Client: What is the target, and where does the binder sit? Here are the sequences.

Target: MDGQGLIVAIEGIDGAGKTTQAKRLVRFLRSKGMAAKYTAEPTSSVLGKMIKSYLRRGGVDPHLLALLFAADRIYHLKKTVNPMLEKGHIVVCDRYLYSSYAYQGVMTGQPLWVREINRMAPHPDIAVLLDISVEEALRRKKRRISFEDPDFLEQVRGEYLRLCESGLMVKIDAGGEIDAVFRELVKVVAPRLGLKHET

Starting minibinder: EDLDEIVEELKERYGVTLEEVALAYVAAGIVANRYNADDEEELRYVRAAAERLREARRAGGSPTLRDIVRFLEEQ

Modelled complex:
Amino acid sequence: MDGQGLIVAIEGIDGAGKTTQAKRLVRFLRSKGMAAKYTAEPTSSVLGKMIKSYLRRGGVDPHLLALLFAADRIYHLKKTVNPMLEKGHIVVCDRYLYSSYAYQGVMTGQPLWVREINRMAPHPDIAVLLDISVEEALRRKKRRISFEDPDFLEQVRGEYLRLCESGLMVKIDAGGEIDAVFRELVKVVAPRLGLKHET
Amino acid sequence: EDLDEIVEELKERYGVTLEEVALAYVAAGIVANRYNADDEEELRYVRAAAERLREARRAGGSPTLRDIVRFLEEQ
């Protein structure tokens, strides 16, 4: 019925709890007998490492950064995600396509071009925004070395919210306790995977 | 890993920059997806794109993603 797997994308600005929730979701799905796998972008490839280096240093051309994210995504799909999908796995991806729509769309000011360079990437089957205020996100970050501008983060959050309004993503309020956020995440995801939701 | 080897090959054999590698991968991915190409054919697209980008740069050009996609489709 579908020997094909699914992509579940977990999105949000840094500090929203994406990694914690994504890994917990994988464990939950496995406890229900499903073949679920965790993965993340940027990858550990040479492209992903370069992206991480530029994000720490700053000063990179936004268009180059967008291209690097797009290329890393093609590698990620080819090497990791597509093989898992072909095996019928549920791939829980900690950041994926809509991270570029939001972050690189704002950084470049060219959202249509960002969509174009990413057009070979399949849209996620389920995409969830873990939404928190910029103030809360900055409060949660333990390391304050980031040069992230709050006004930039407000614009990124705004783009994520527009993606929710368009129906591409489902918004979850991530400002609450970790367990409550997880229960809401399961409520969104489990029915789409054919599971009765109870956490 | 395979990607590291391919990136080094492109830089060594074609003399391309990291931006050109990124652009080549994106263009090849678009074309491969559009025509349902296998891995071997997609890699041929990557190499063709890298060569075209080097040639264009040495001639003073700066082709766009659309230019490279169009070039690959004509191959």

Consultant: It is a probable thymidylate kinase from Nitrososphaerota. The site is mostly helical, spanning target residues 45 to 54, 61 to 79 and 113 to 120. All structures and outcomes here are model predictions, so experiments might show different effects on binding.

Client: Each trial mutates the best binder so far, the parent. What about L to G at position 18 with D to S at position 39?

Consultant: L18, in the binder's second helix, rests on target M50 and L68, while D39, in the third, meets target K78. Predicted affinity falls sharply, with no reliable binding pose. Glycine probably removes hydrophobic contact and loosens the helix, though serine may share the blame.

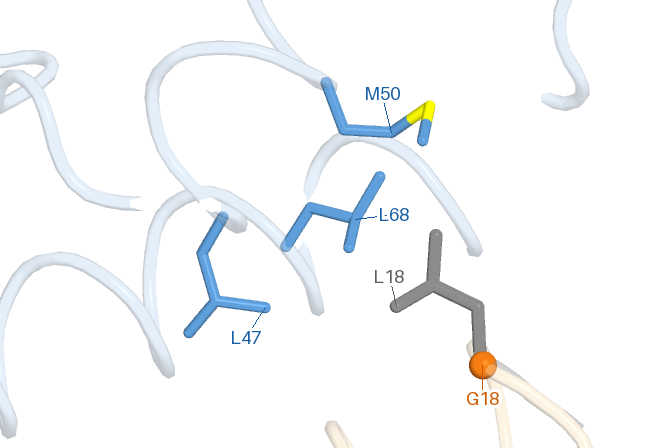
L to G at position 18 near target L47, M50 and L68, with the old side chain gray, the new orange and target residues blue. These views use one predicted model apiece and draw its polar contacts as dashes; the text counts only contacts that most of the models share.

Client: And L to E at position 18 with R to K at position 34?

Consultant: L18 covers that same patch, and binder R34 lies near the like-charged target R119. The pair is predicted to be severely damaging, and placement becomes uncertain. Lysine keeps the charge, so glutamate among hydrophobic residues is the likelier culprit.

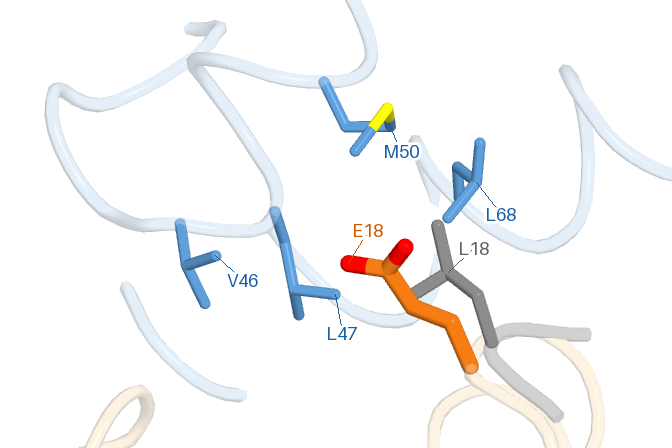
L to E at position 18, beside target V46, L47, M50 and L68.

Client: What does L to A at position 3 do?

Consultant: This first-helix leucine nestles against target V46, L47 and Y75. Predicted affinity falls, and no dependable pose emerges. Alanine is probably too short to bridge those side chains.

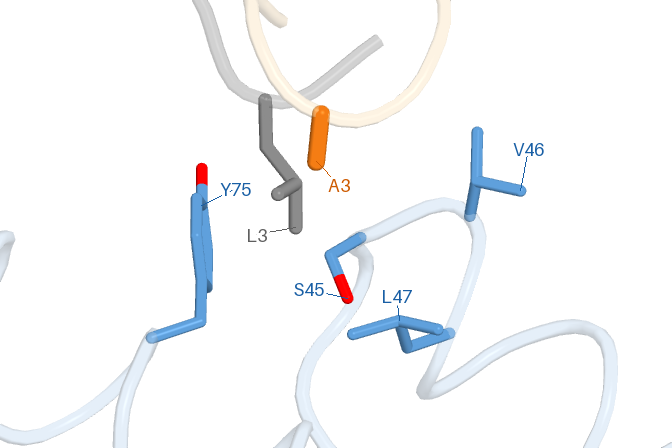
L to A at position 3, with target V46, L47 and Y75.

Client: How about D to S at position 39 with R to M at position 66?

Consultant: D39 contacts target K78, and R66, in the fourth helix, grazes target E116. The predicted damage is large, leaving the pose unresolved. Each mutation removes a charge that complements the target, and either could matter.

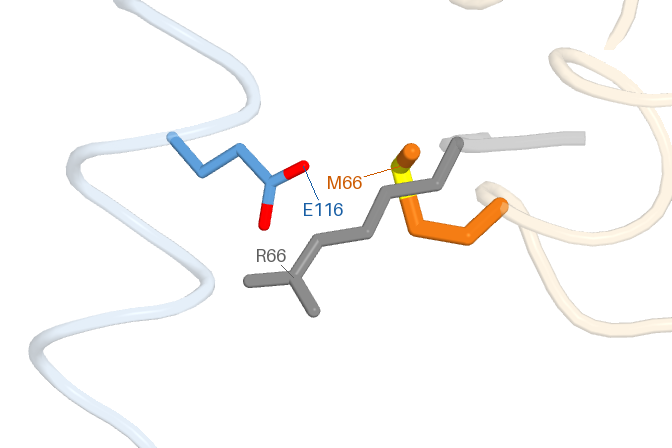
R to M at position 66, near target E116.

Client: Take E to D at position 19 with A to P at position 22.

Consultant: Both are in the second helix, E19 against target L64, and A22 against target L67 and L68. Predicted affinity drops steeply, without a trustworthy pose. Proline breaks helical hydrogen bonding and aspartate also suits helices poorly, so this helix may distort.

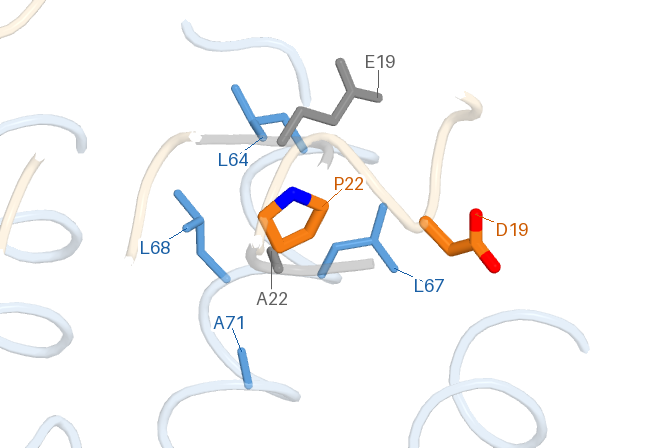
E to D at position 19 and A to P at position 22, facing target L64, L67 and L68.

Client: What of E to M at position 19 with L to I at position 65?

Consultant: E19 lies on target L64, and L65, in the fourth helix, on target I117. This is predicted to be strongly advantageous and becomes the parent. M19 reaches target L64 and L67, while I65 only brushes target L67 and I117, and binder A22 leaves target L68. Replacing a charge with a flexible hydrophobic chain among leucines plausibly explains the gain, though neither mutation is tested alone.

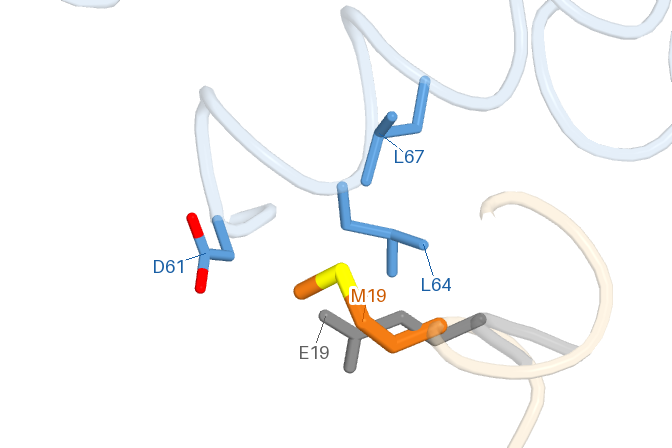
E to M at position 19, alongside target D61, L64 and L67.

Client: And I to V at position 30 with R to M at position 66?

Consultant: I30, in the second helix, touches target M120, and R66 now forms a salt bridge with target E116. Predicted affinity falls. V30 keeps its contact, but M66 merely skims target M120. Binder A37 gains a backbone hydrogen bond to target K78, while binder V26 loses target I117. The lost bridge and packing may outweigh the new bond.

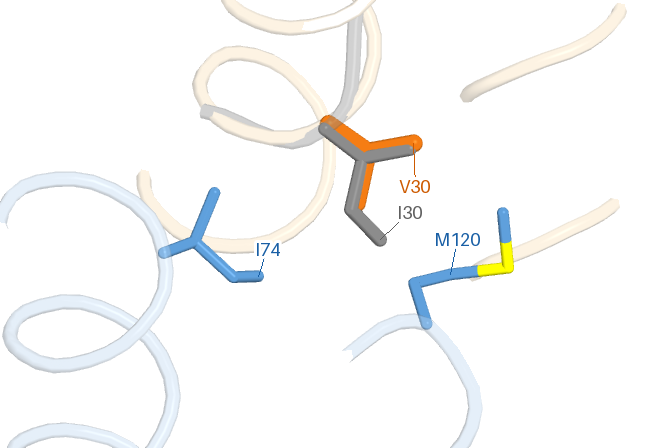
I to V at position 30, near target I74 and M120.

Client: Consider L to V at position 23 with R to Q at position 66.

Consultant: L23, in the second helix, leans on target L67, and R66 pairs with target E116. The combination is predicted to be damaging. Valine scarcely reaches L67, and glutamine hydrogen-bonds to E116 without the charge attraction. Either loss could be responsible.

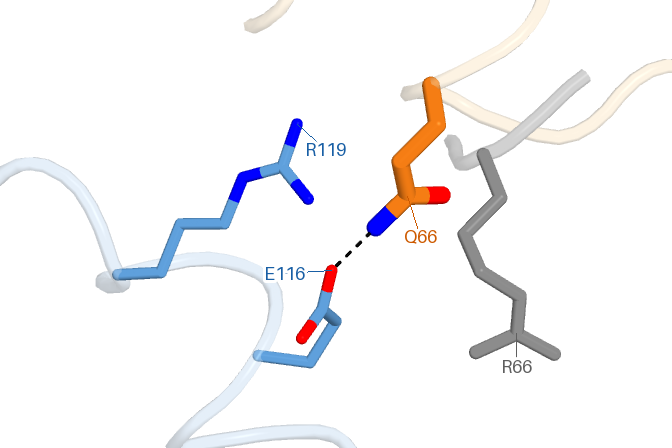
R to Q at position 66, with target E116 and R119.

Client: What happens with N to A at position 33 and V to T at position 46?

Consultant: Binder N33 touches target M120, while the binder's own V46 has no lasting target contact. Predicted affinity rises, making this the parent. A33 hardly touches M120, T46 stays clear, and binder I65 gains contact with target E116. Alanine may steady the second helix, but the credit cannot be divided.

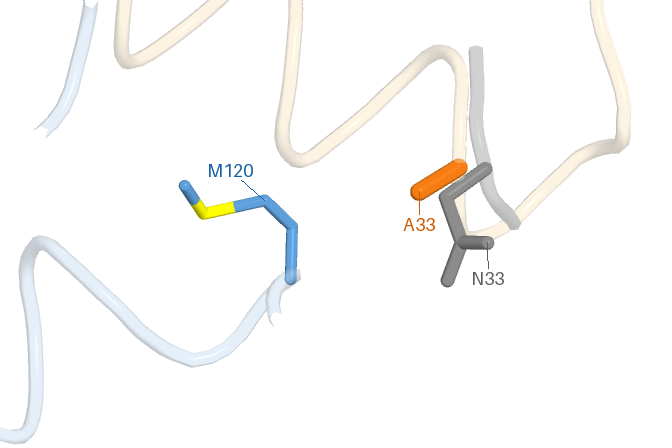
N to A at position 33, next to target M120.

Client: How do L to Y at position 3 and E to K at position 42 fare?

Consultant: L3 sits against target V46, L47 and Y75, and E42, in the third helix, forms a salt bridge with target K78. Predicted affinity plunges, and the binder has no clear placement. Tyrosine may crowd the patch, and lysine would turn attraction into repulsion.

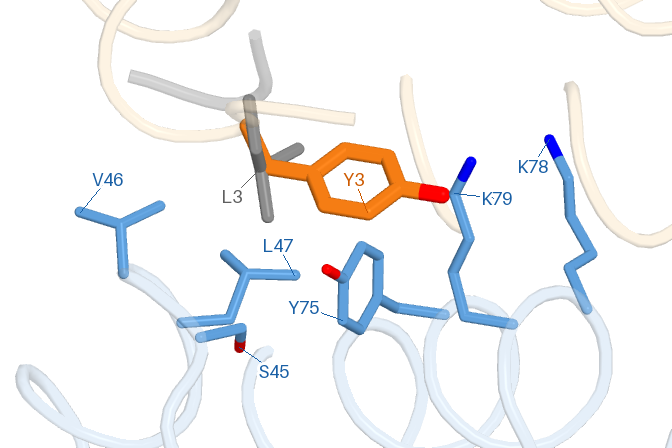
L to Y at position 3, among target V46, L47, Y75 and K78.

Client: And D to N at position 4 with R to F at position 66?

Consultant: D4, in the first helix, touches target V46, and R66 bridges to target E116. Together they are predicted to be very damaging, with no credible pose. Phenylalanine cannot pair with glutamate, a likely cost, although asparagine may contribute.

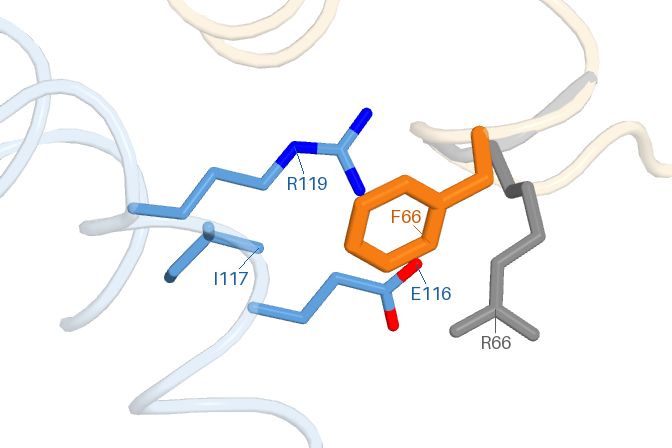
R to F at position 66, near target E116, I117 and R119.

Client: What about E to M at position 1 with D to S at position 2?

Consultant: At the binder's tip, E1 currently forms a salt bridge with target K79, and D2 has no stable contact. The pair is predicted to be advantageous and is carried forward. Neither new residue holds onto the target, so contacts do not explain the gain.

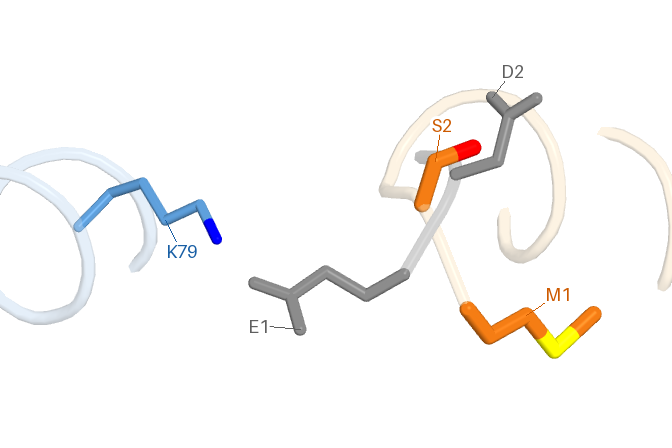
E to M at position 1 and D to S at position 2, near target K79.

Client: Take M to Y at position 19 with I to Y at position 65.

Consultant: M19 rests on target L64, and I65 on target E116 and I117. Predicted affinity falls a long way. Yet Y19 reaches target H63, L64 and L67, and Y65 keeps its partners while hydrogen-bonding to E116's backbone. Binder L18 gains target L68, but binder R66 loses its packing against E116. The rings may strain the fit despite the added contacts.

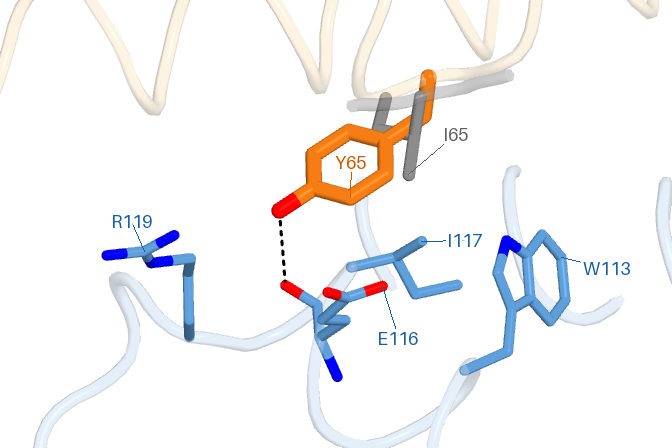
I to Y at position 65, beside target W113, E116 and I117.

Client: And V to A at position 7?

Consultant: This first-helix valine lightly touches target V46, L47 and M50. The mutation is predicted to be highly damaging. Alanine loses those contacts, and binder L3 comes away from target Y75, suggesting that valine helps seat the helix.

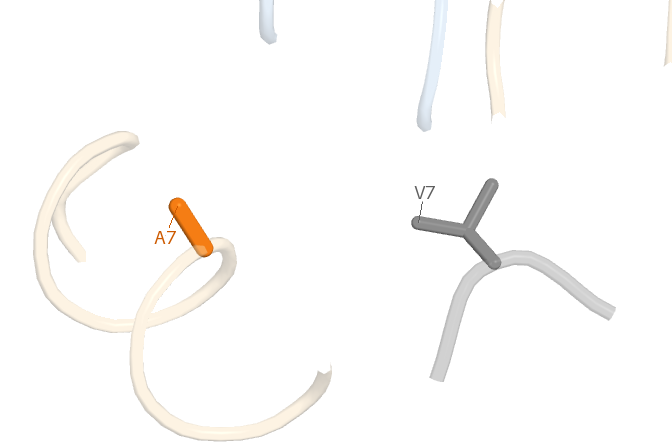
V to A at position 7, with no target residue close enough to draw.

Client: What does K to L at position 11 do?

Consultant: K11, also in the first helix, makes no persistent target contact. Predicted affinity rises, and this becomes the parent. Leucine makes none either, so any benefit may be indirect, perhaps through the binder's own packing.

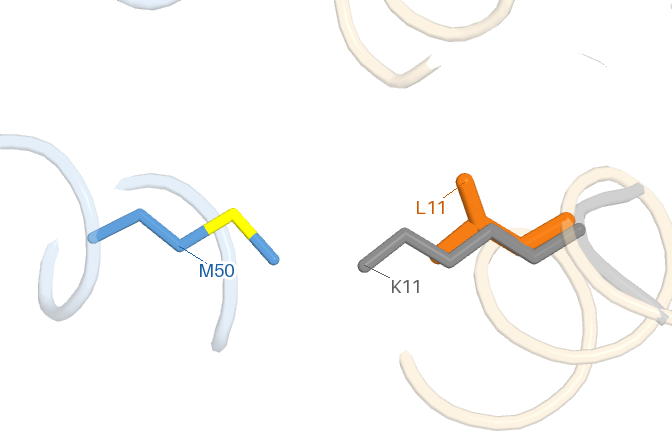
K to L at position 11, near target M50.

Client: How about D to E at position 4 with N to G at position 36?

Consultant: D4 touches target V46, while N36, in a binder loop, has no regular target contact. These are predicted to be tolerated, with little change, so the parent stays. E4 retains the charge and contact, and G36 remains off the interface.

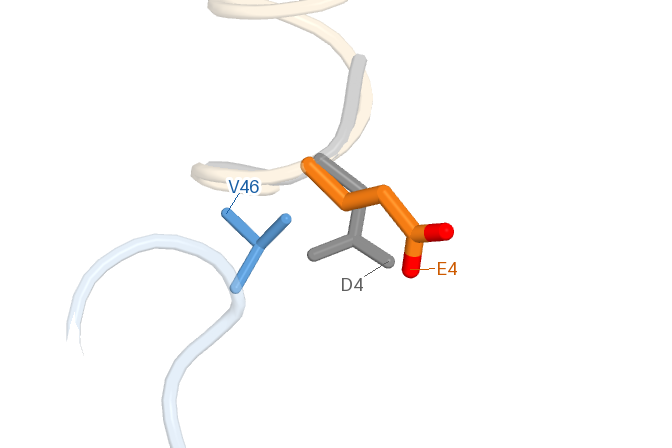
D to E at position 4, against target V46.

Client: Which design comes out best?

Consultant: The one carrying M1, S2, L11, M19, A33, T46 and I65. Its predicted affinity is far above the start's, with a confidently modelled interface.

Its sequence is: MSLDEIVEELLERYGVTLMEVALAYVAAGIVAARYNADDEEELRYTRAAAERLREARRAGGSPTIRDIVRFLEEQ

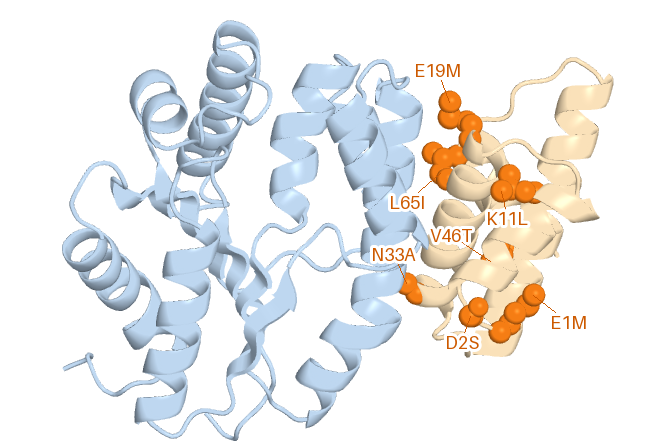
The final complex, with the target pale blue, the binder pale orange and mutated side chains as orange spheres.

Client: So what does this target want?

Consultant: The predictions favor moderately sized hydrophobic side chains along its helices. Binder L3 and V7 cover the patch around target V46, and L18 meets target M50, Y54 and L64. Binder M19, A22 and L23 gather on target L67, Y25 and V26 cover target A71 and I74, I30 meets target M120, and I65 meets target I117. Around these, the predictions favor complementary charges: binder E42 for target K78, and binder R66 for target E116.

They argue against shrinking positions 3 or 7. With less certainty, because the mutations come in pairs, they also disfavor glycine or glutamate at 18, proline at 22, tyrosine at 3, 19 or 65, and losing either salt bridge.